Q: The target is a cupin type-1 domain-containing protein from Terriglobales: MKRLIPALALALASSFVAAQTGGITVWSKGMPPDGIKGKAEFGDHELSISHREKDGRAELHKTKADVMVIQSGTATLVSGGEVIDPVPTAPNEIQGSGIRNGTKRTVGPGDVIEIPIGVPHQFFLAPGTQITYVVVKVVKQP

The starting binder is a nanobody: QVQLQESGGGLVQAGGSLRLSCAASGSIIGDRLAGWYRQAPGKQREFVAISSKKGANYAGSVKGRFTISRDNAKNTVYLQMNSLEPEDTAVYYCNVFVGAKDYWGQGTQVTVSA

In silico complex, binder last:
Amino acid sequence: MKRLIPALALALASSFVAAQTGGITVWSKGMPPDGIKGKAEFGDHELSISHREKDGRAELHKTKADVMVIQSGTATLVSGGEVIDPVPTAPNEIQGSGIRNGTKRTVGPGDVIEIPIGVPHQFFLAPGTQITYVVVKVVKQP
Amino acid sequence: QVQLQESGGGLVQAGGSLRLSCAASGSIIGDRLAGWYRQAPGKQREFVAISSKKGANYAGSVKGRFTISRDNAKNTVYLQMNSLEPEDTAVYYCNVFVGAKDYWGQGTQVTVSA
């Protein structure tokens, strides 16, 4: 029996908003609660878990800072510089094919990384490796 | 440095159109990010549109009505605003993002009357 992958009908940009008012949300063992498919949005911040098995795109967030906590795996993080071939992918969100004039560093479990608003960043992975990390995006305050 | 000059604002009735222009100084257009933000009275400045050489993106409230474009030879970014609504009334600011820093023009007033 062949399985169909229903890829196209779900592409619409719906971030899930946590429904709890006044309560906490626990991501047990770093796993998203049921009903969260990508990220949870709370107005002034967002929470997600990222998993990579391939190089990432260059990313730039014009209104959000990243706080990342590496849970497992390793990667090379390139940051700073300028995004190559920038493409606006959503309001205040830029991706690109690479970073020109960035600084490289290796990151691994237990590292806590802060990436200021507007700073390009990109992950590179050695073949056969992965990296998994918590991302908190802190939204620019007025 | 980068200096930006907006023009093309004014008073228009609902359903009408305006075209905003932003002339930039220096060597800027290439593959750099340029866009438009707006600020209505009593509100925070909000995103309207942004472009690069490779594409553009829009706020949901203006998608389908506004079109950003650029003319690299003239170092100019445009915002074509169609089907204007009173809720579009605001000061519109040109923005260029270079080296992790936002540059802003002085703004041009757009007023849409019912």

Where do they meet?

A: Mainly along the target's proline-rich stretch from Asp85 to Ile94, which the binder's CDR1, CDR2 and framework cover, while CDR3 reaches target Leu60, Lys62 and Gly118. Numbering is sequential along each chain, not by an antibody scheme. All structures and changes in binding here are computed, and none is confirmed by measurement. Each mutant is built on the best design so far, the template.

Q: Would a binder with Asp31 to Asn, Arg32 to Tyr, Ser52 to Arg and Phe97 to Ser bind better or worse than the template?

A: Far worse, by prediction. In the template, binder Asp31 and Ser52 touch target Pro86, Arg32 grazes Glu82, and Phe97 lies against Leu60, Lys62 and Gly118. The mutant has no reliable pose, and the blame can't be divided among its mutations.

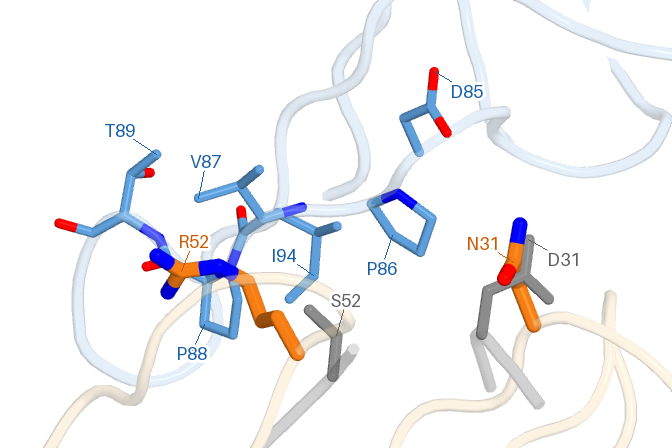
Ser52 to Arg and Asp31 to Asn are overlaid on the template's pose, with old side chains gray, new ones orange, and target Asp85 to Thr89 and Ile94 blue. These views use one predicted model apiece and draw its polar contacts as dashes; a bond that most other predictions lack is treated as absent in the text.

Q: Take Gly30 to Ser, Val98 to Arg, Lys101 to Arg and Asp102 to Ser. Does binding drop?

A: Yes, predicted binding drops sharply, and the pose becomes uncertain. Of these binder residues, only Asp102 in CDR3 has a steady contact, a salt bridge to target Lys62. Losing that charge pair is a plausible cause, though this mutant doesn't isolate it.

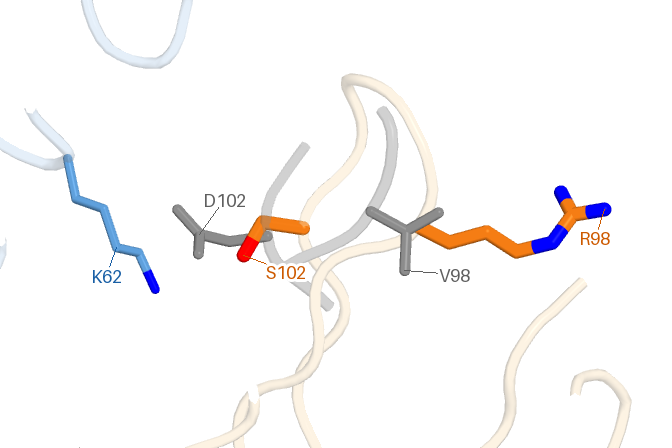
Asp102 to Ser and Val98 to Arg are overlaid on the template's pose, with target Lys62.

Q: With Ser52 to Asp alone, in CDR2, is the binder stronger or weaker?

A: Much weaker in the model, with no dependable pose. The serine rests against target Pro86 and hydrogen-bonds to its backbone. Aspartate is larger, charged and unable to donate a hydrogen bond, so it probably fits this spot poorly.

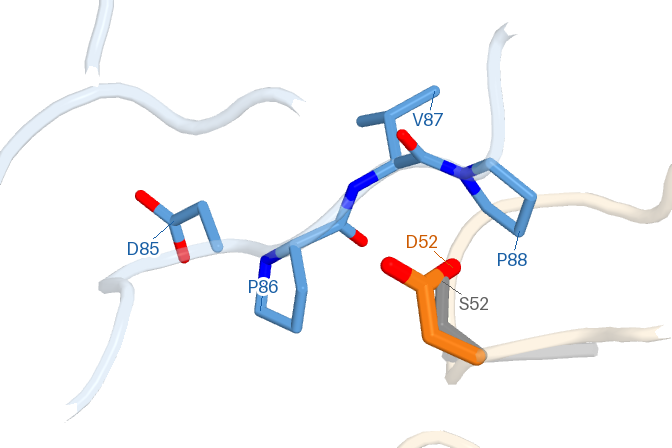
Ser52 to Asp is overlaid on the template's pose, with target Asp85 to Pro88.

Q: Where does Asp31 to Gln, in CDR1, stand relative to the template?

A: Far behind in predicted binding. The aspartate leans on target Pro86, while the glutamine mutant can't be placed with confidence. The side chain grows and loses its charge, but that modest contact doesn't explain so large a loss.

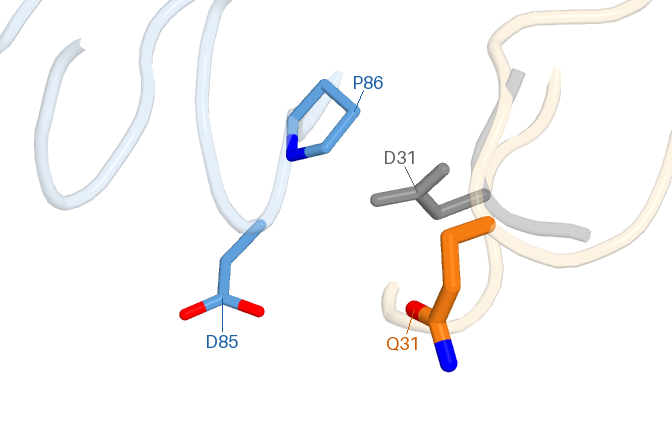
Asp31 to Gln is shown with target Asp85 and Pro86.

Q: Is Asp102 to Phe bad news for binding?

A: Yes, the prediction is very bad news, and no clear pose emerges. Phenylalanine can't replace the salt bridge to target Lys62. Since this mutation comes alone, it suggests that the lysine needs its charged partner in CDR3.

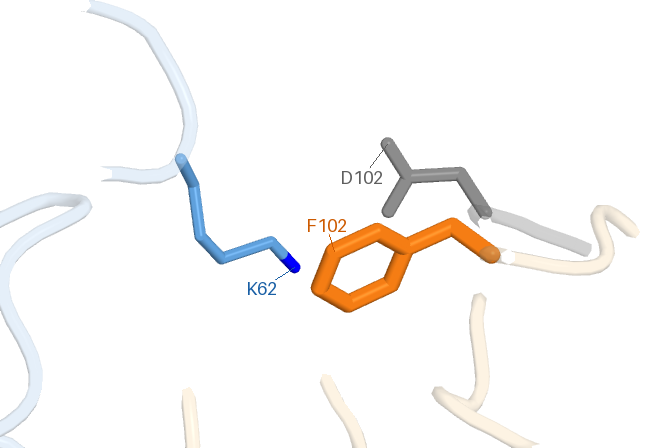
Asp102 to Phe is overlaid on the template's pose, with target Lys62.

Q: Is a mutant with Gly30 to Ser, Arg32 to Lys, Asn57 to Lys and Gly99 to Arg going to bind worse?

A: Yes, it is expected to bind far worse, and its placement is uncertain. Binder Asn57 in CDR2 has the most to lose, touching target Pro88 and Ala90 and hydrogen-bonding to the Thr89 backbone. The others make little or no contact, though replacing glycines could alter the loops.

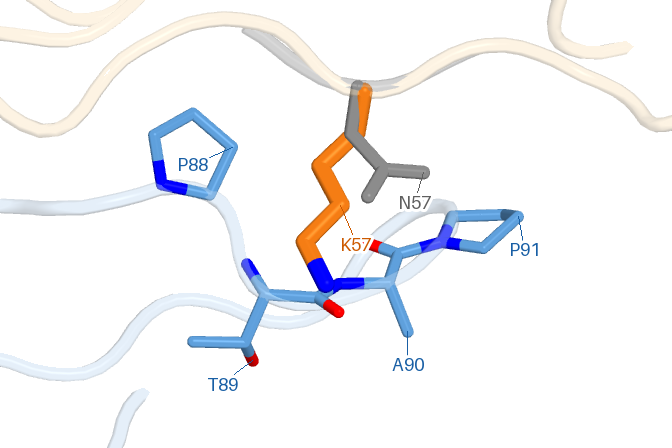
Asn57 to Lys is overlaid on the template's pose, with target Pro88 to Pro91.

Q: Would Gly55 to Ile, in CDR2, bind better or worse?

A: Far worse, as computed, with no trustworthy pose. The glycine only brushes target Pro88, so lost contact explains little. A branched side chain may crowd the target or prevent a turn that glycine allows.

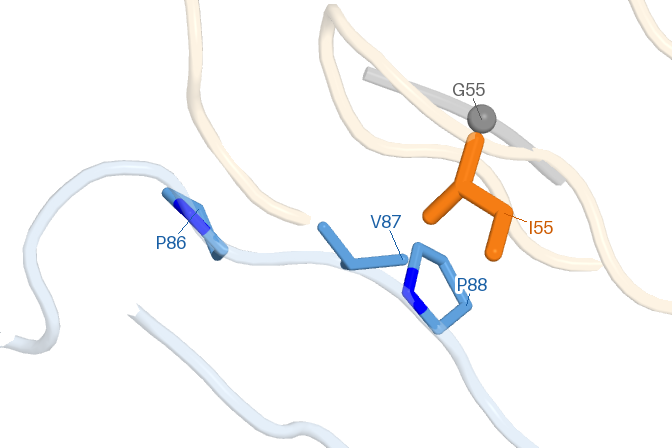
Gly55 to Ile is overlaid on the template's pose, with target Pro86, Val87 and Pro88.

Q: Judge Phe97 to Pro, in CDR3. Does binding drop?

A: Yes, it is predicted to drop steeply. The aromatic ring covers target Leu60, Lys62 and Gly118, and the mutant finds no convincing pose. Proline probably can't span that patch and may also distort the backbone.

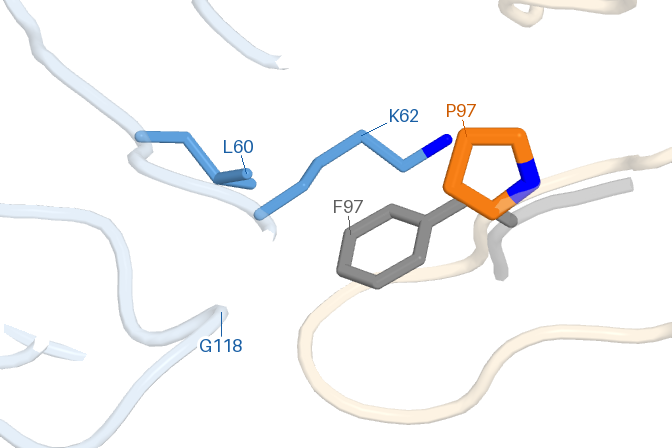
Phe97 to Pro is shown with target Leu60, Lys62 and Gly118.

Q: With Leu33 to Met, Ser52 to Tyr, Ala56 to Val and Asn95 to Ile, is the binder stronger or weaker?

A: Much weaker by prediction, so the starting design remains the template. There, binder Leu33 touches target Pro86 and Ile94, Ala56 skims Pro88, and Ser52 and Asn95 hydrogen-bond to the Pro86 backbone and Lys62, respectively. Both bonds are at risk, but the new pose is unreliable and no single cause stands out.

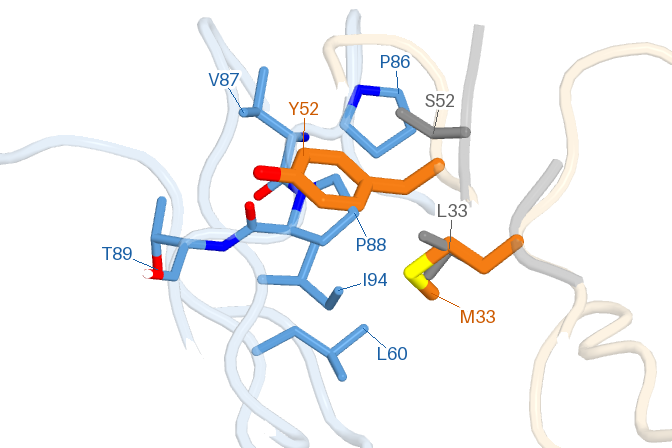
Ser52 to Tyr and Leu33 to Met are overlaid on the template's pose, with target Leu60, Pro86 to Thr89 and Ile94.

Q: Where does Asn57 to Val stand?

A: Far ahead in predicted binding, and it becomes the template. Valine gives up the hydrogen bond to the target's Thr89 backbone, keeps Pro88 and Ala90, and adds Pro91. A nonpolar side chain probably suits this surface of prolines and alanine better than an amide does.

Elsewhere, binder Leu33 gains target Pro88, Phe97 gains Ile94, and Ala100 gains Pro120, while binder Phe47 loses target Asn92 and Ser52 loses its hold on Pro86.

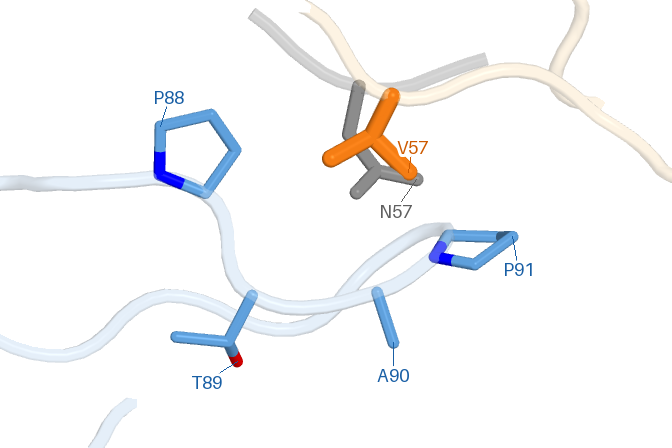
Asn57 to Val is shown with target Pro88, Thr89, Ala90 and Pro91.

Q: Is Phe97 to Ser bad news for this template?

A: Yes, modelled binding falls a long way, leaving no reliable pose. The ring here lies against target Leu60, Lys62 and Ile94. A small polar serine probably leaves those greasy side chains, and the lysine's hydrocarbon stem, uncovered.

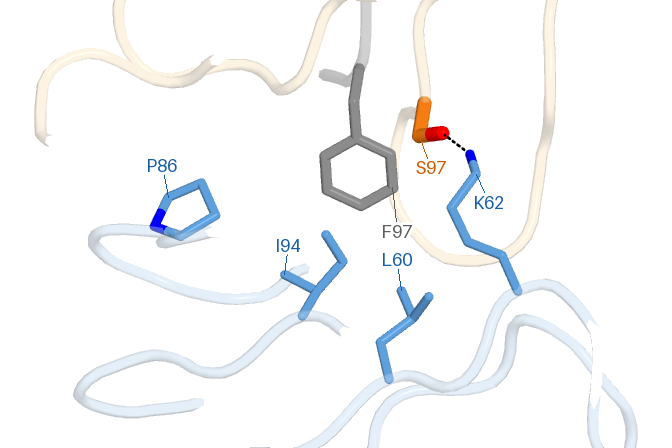
Phe97 to Ser is shown with target Leu60, Lys62, Pro86 and Ile94.

Q: Is a mutant with Ile50 to Met, Val98 to Arg, Ala100 to Tyr and Lys101 to Arg going to bind worse?

A: No, it is predicted to bind better, and all four mutations join the template. In CDR3, Ala100 touches only target Pro120, whereas tyrosine also lies over Gly80 and Gly81 and hydrogen-bonds to the Gly81 backbone. Glycines leave the backbone accessible to a flat ring.

Binder Met50 in CDR2 keeps the contact with target Pro88, positions 98 and 101 have no steady contact before or after, and binder Asn95 regains its bond to target Lys62. The tyrosine offers a possible explanation, but its share isn't isolated.

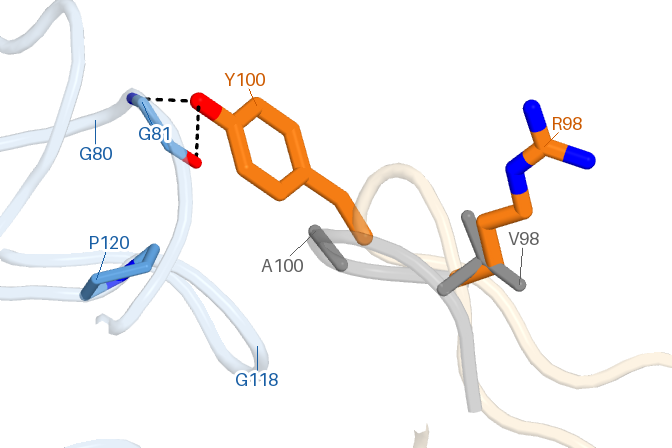
Ala100 to Tyr and Val98 to Arg are shown with target Gly80, Gly81, Gly118 and Pro120, the old binder overlaid on the new pose.

Q: Would Tyr100 to Trp bind better or worse?

A: Worse, by prediction, so tyrosine stays. Tryptophan only grazes target Gly81, losing the backbone hydrogen bond and the contacts with Gly80 and Pro120. Being aromatic seems insufficient here, and tyrosine's size or hydroxyl may matter.

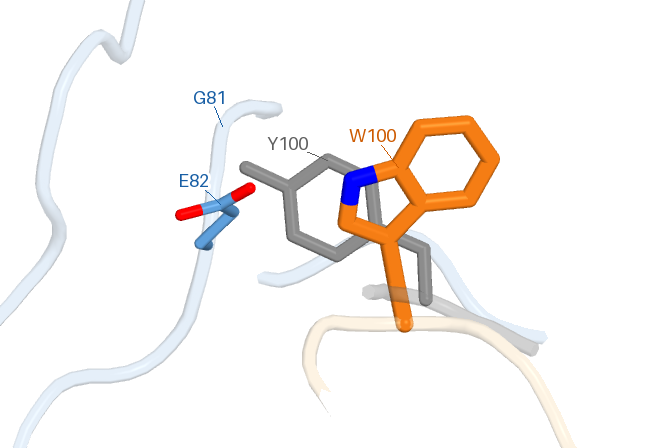
Tyr100 to Trp is shown with target Gly81 and Glu82, the old binder overlaid on the new pose.

Q: Consider Val57 to Met. Does binding drop?

A: No, predicted binding holds about steady, and the template keeps valine. Both side chains touch target Pro88, Thr89, Ala90 and Pro91. This fits a surface that favors nonpolar contact but offers nothing more for extra length.

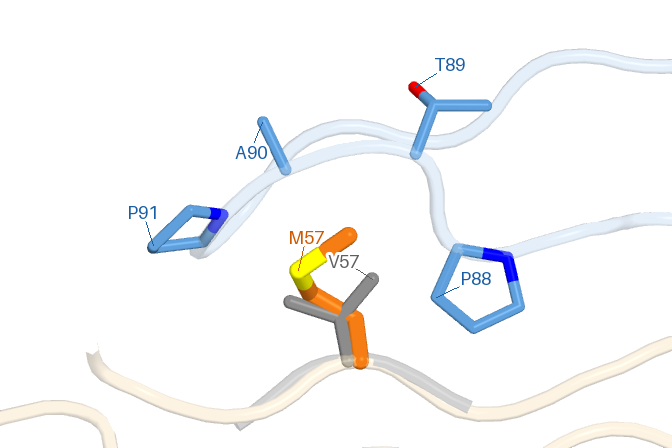
Val57 to Met is shown with target Pro88 to Pro91.

Q: With Arg32 to Lys, Met50 to Ile, Val57 to Tyr and Tyr100 to Ala, is the binder stronger or weaker?

A: Much weaker in the model, with no settled pose. Binder Arg32 has no steady contact, and Met50 touches target Pro88. Alanine at 100 presumably gives up target Gly80 and Gly81, while tyrosine at 57 may be too bulky against Pro88 to Pro91. Ile50 and Ala100 both occur in earlier templates, which casts suspicion on Tyr57 without excluding Lys32.

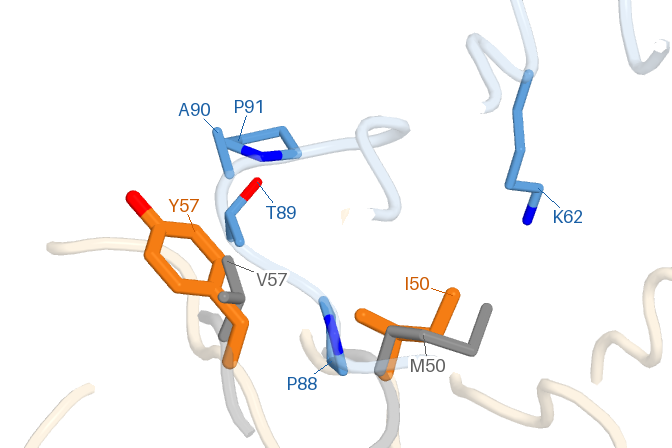
Val57 to Tyr and Met50 to Ile are shown with target Lys62 and Pro88 to Pro91.

Q: Where does Leu33 to Val, in CDR1, stand?

A: Ahead in predicted binding, so it is carried forward. Leucine touches target Pro86 and Ile94 in this template, and valine keeps both and adds Pro88. Binder Met50 also gains target Asn92 and Glu93. The shorter side chain may let the surfaces settle closer together.

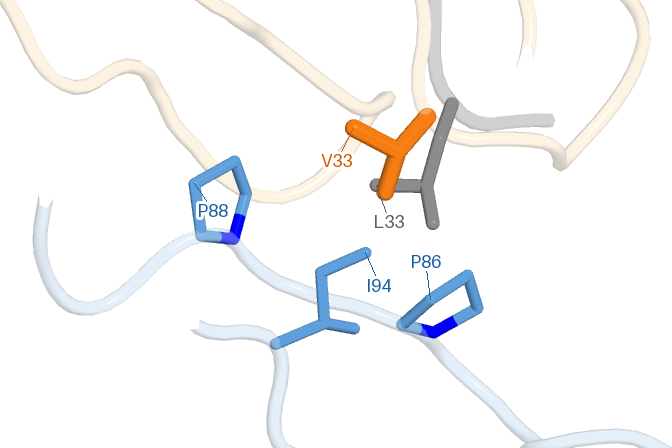
Leu33 to Val is shown with target Pro86, Pro88 and Ile94.

Q: Is Phe97 to Ala bad news?

A: Yes, the predicted loss is large. Where the ring covers target Leu60, Lys62 and Gly118, alanine scarcely reaches Lys62 and Ile94. The pose shifts, and binder Tyr37 loses its hydrogen bond to target Lys62, Met50 loses Glu93, and Lys54 loses Asp85. The ring appears to help position the wider interface.

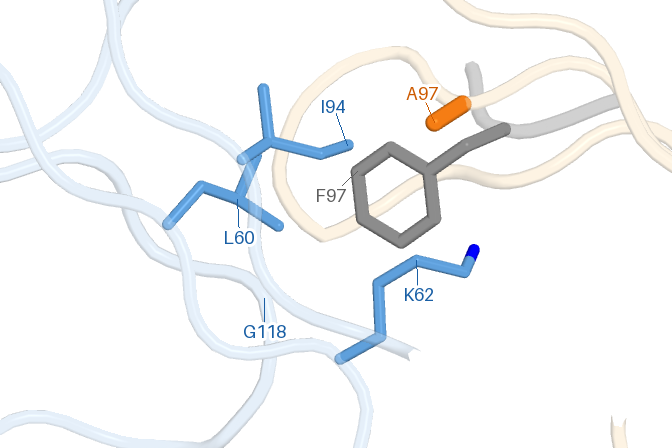
Phe97 to Ala is shown with target Leu60, Lys62, Ile94 and Gly118.

Q: Is Ser52 to Phe going to bind worse?

A: Yes, far worse by prediction, with no credible pose. In this template the serine again hydrogen-bonds to the target's Pro86 backbone, which a phenylalanine side chain can't do. Every replacement tried here is larger, and Asn57 to Val does well despite losing that bond, so limited room may be the main problem.

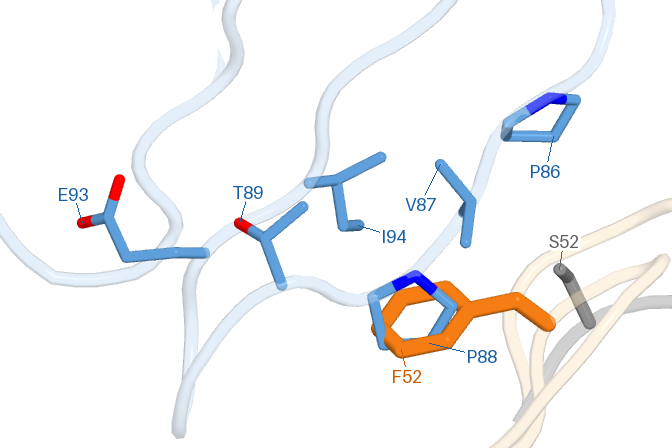
Ser52 to Phe is overlaid on the template's pose, with target Pro86 to Thr89, Glu93 and Ile94.

Q: Which design comes out best overall?

A: The one carrying Leu33 to Val, Ile50 to Met, Asn57 to Val, Val98 to Arg, Ala100 to Tyr and Lys101 to Arg. It is predicted to bind far better than the start, with a confidently modelled interface. Its sequence is: QVQLQESGGGLVQAGGSLRLSCAASGSIIGDRVAGWYRQAPGKQREFVAMSSKKGAVYAGSVKGRFTISRDNAKNTVYLQMNSLEPEDTAVYYCNVFRGYRDYWGQGTQVTVSA

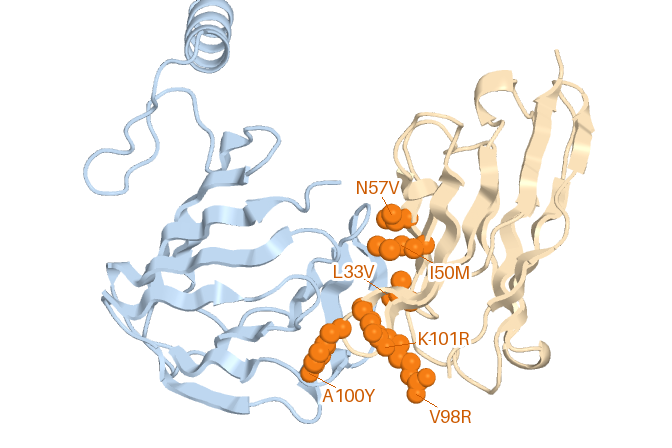
The whole final complex is shown with the target pale blue, the binder pale orange, and side chains that differ from the start as orange spheres.

Q: What does this target want from a binder?

A: The predictions favor modestly sized nonpolar side chains along its proline-rich stretch: binder Val33 against target Pro86, Pro88 and Ile94, and valine or methionine at 57 against Pro88 to Pro91. Binder Met50 and Lys54 add contact there, though their separate value is untested.

In CDR3, they favor Phe97 over target Leu60, Lys62 and Gly118, and Tyr100 over Gly80, Gly81 and Pro120. They also favor polar partners for target Lys62, with a salt bridge from binder Asp102 alongside hydrogen bonds from Tyr37 and Asn95.

They argue against enlarging binder Ser52 or Gly55, removing the ring at 97 or the acid at 102, and placing tryptophan at 100 or glutamine at 31. Lysine and tyrosine at 57 are also suspect, though each appears only alongside other mutations.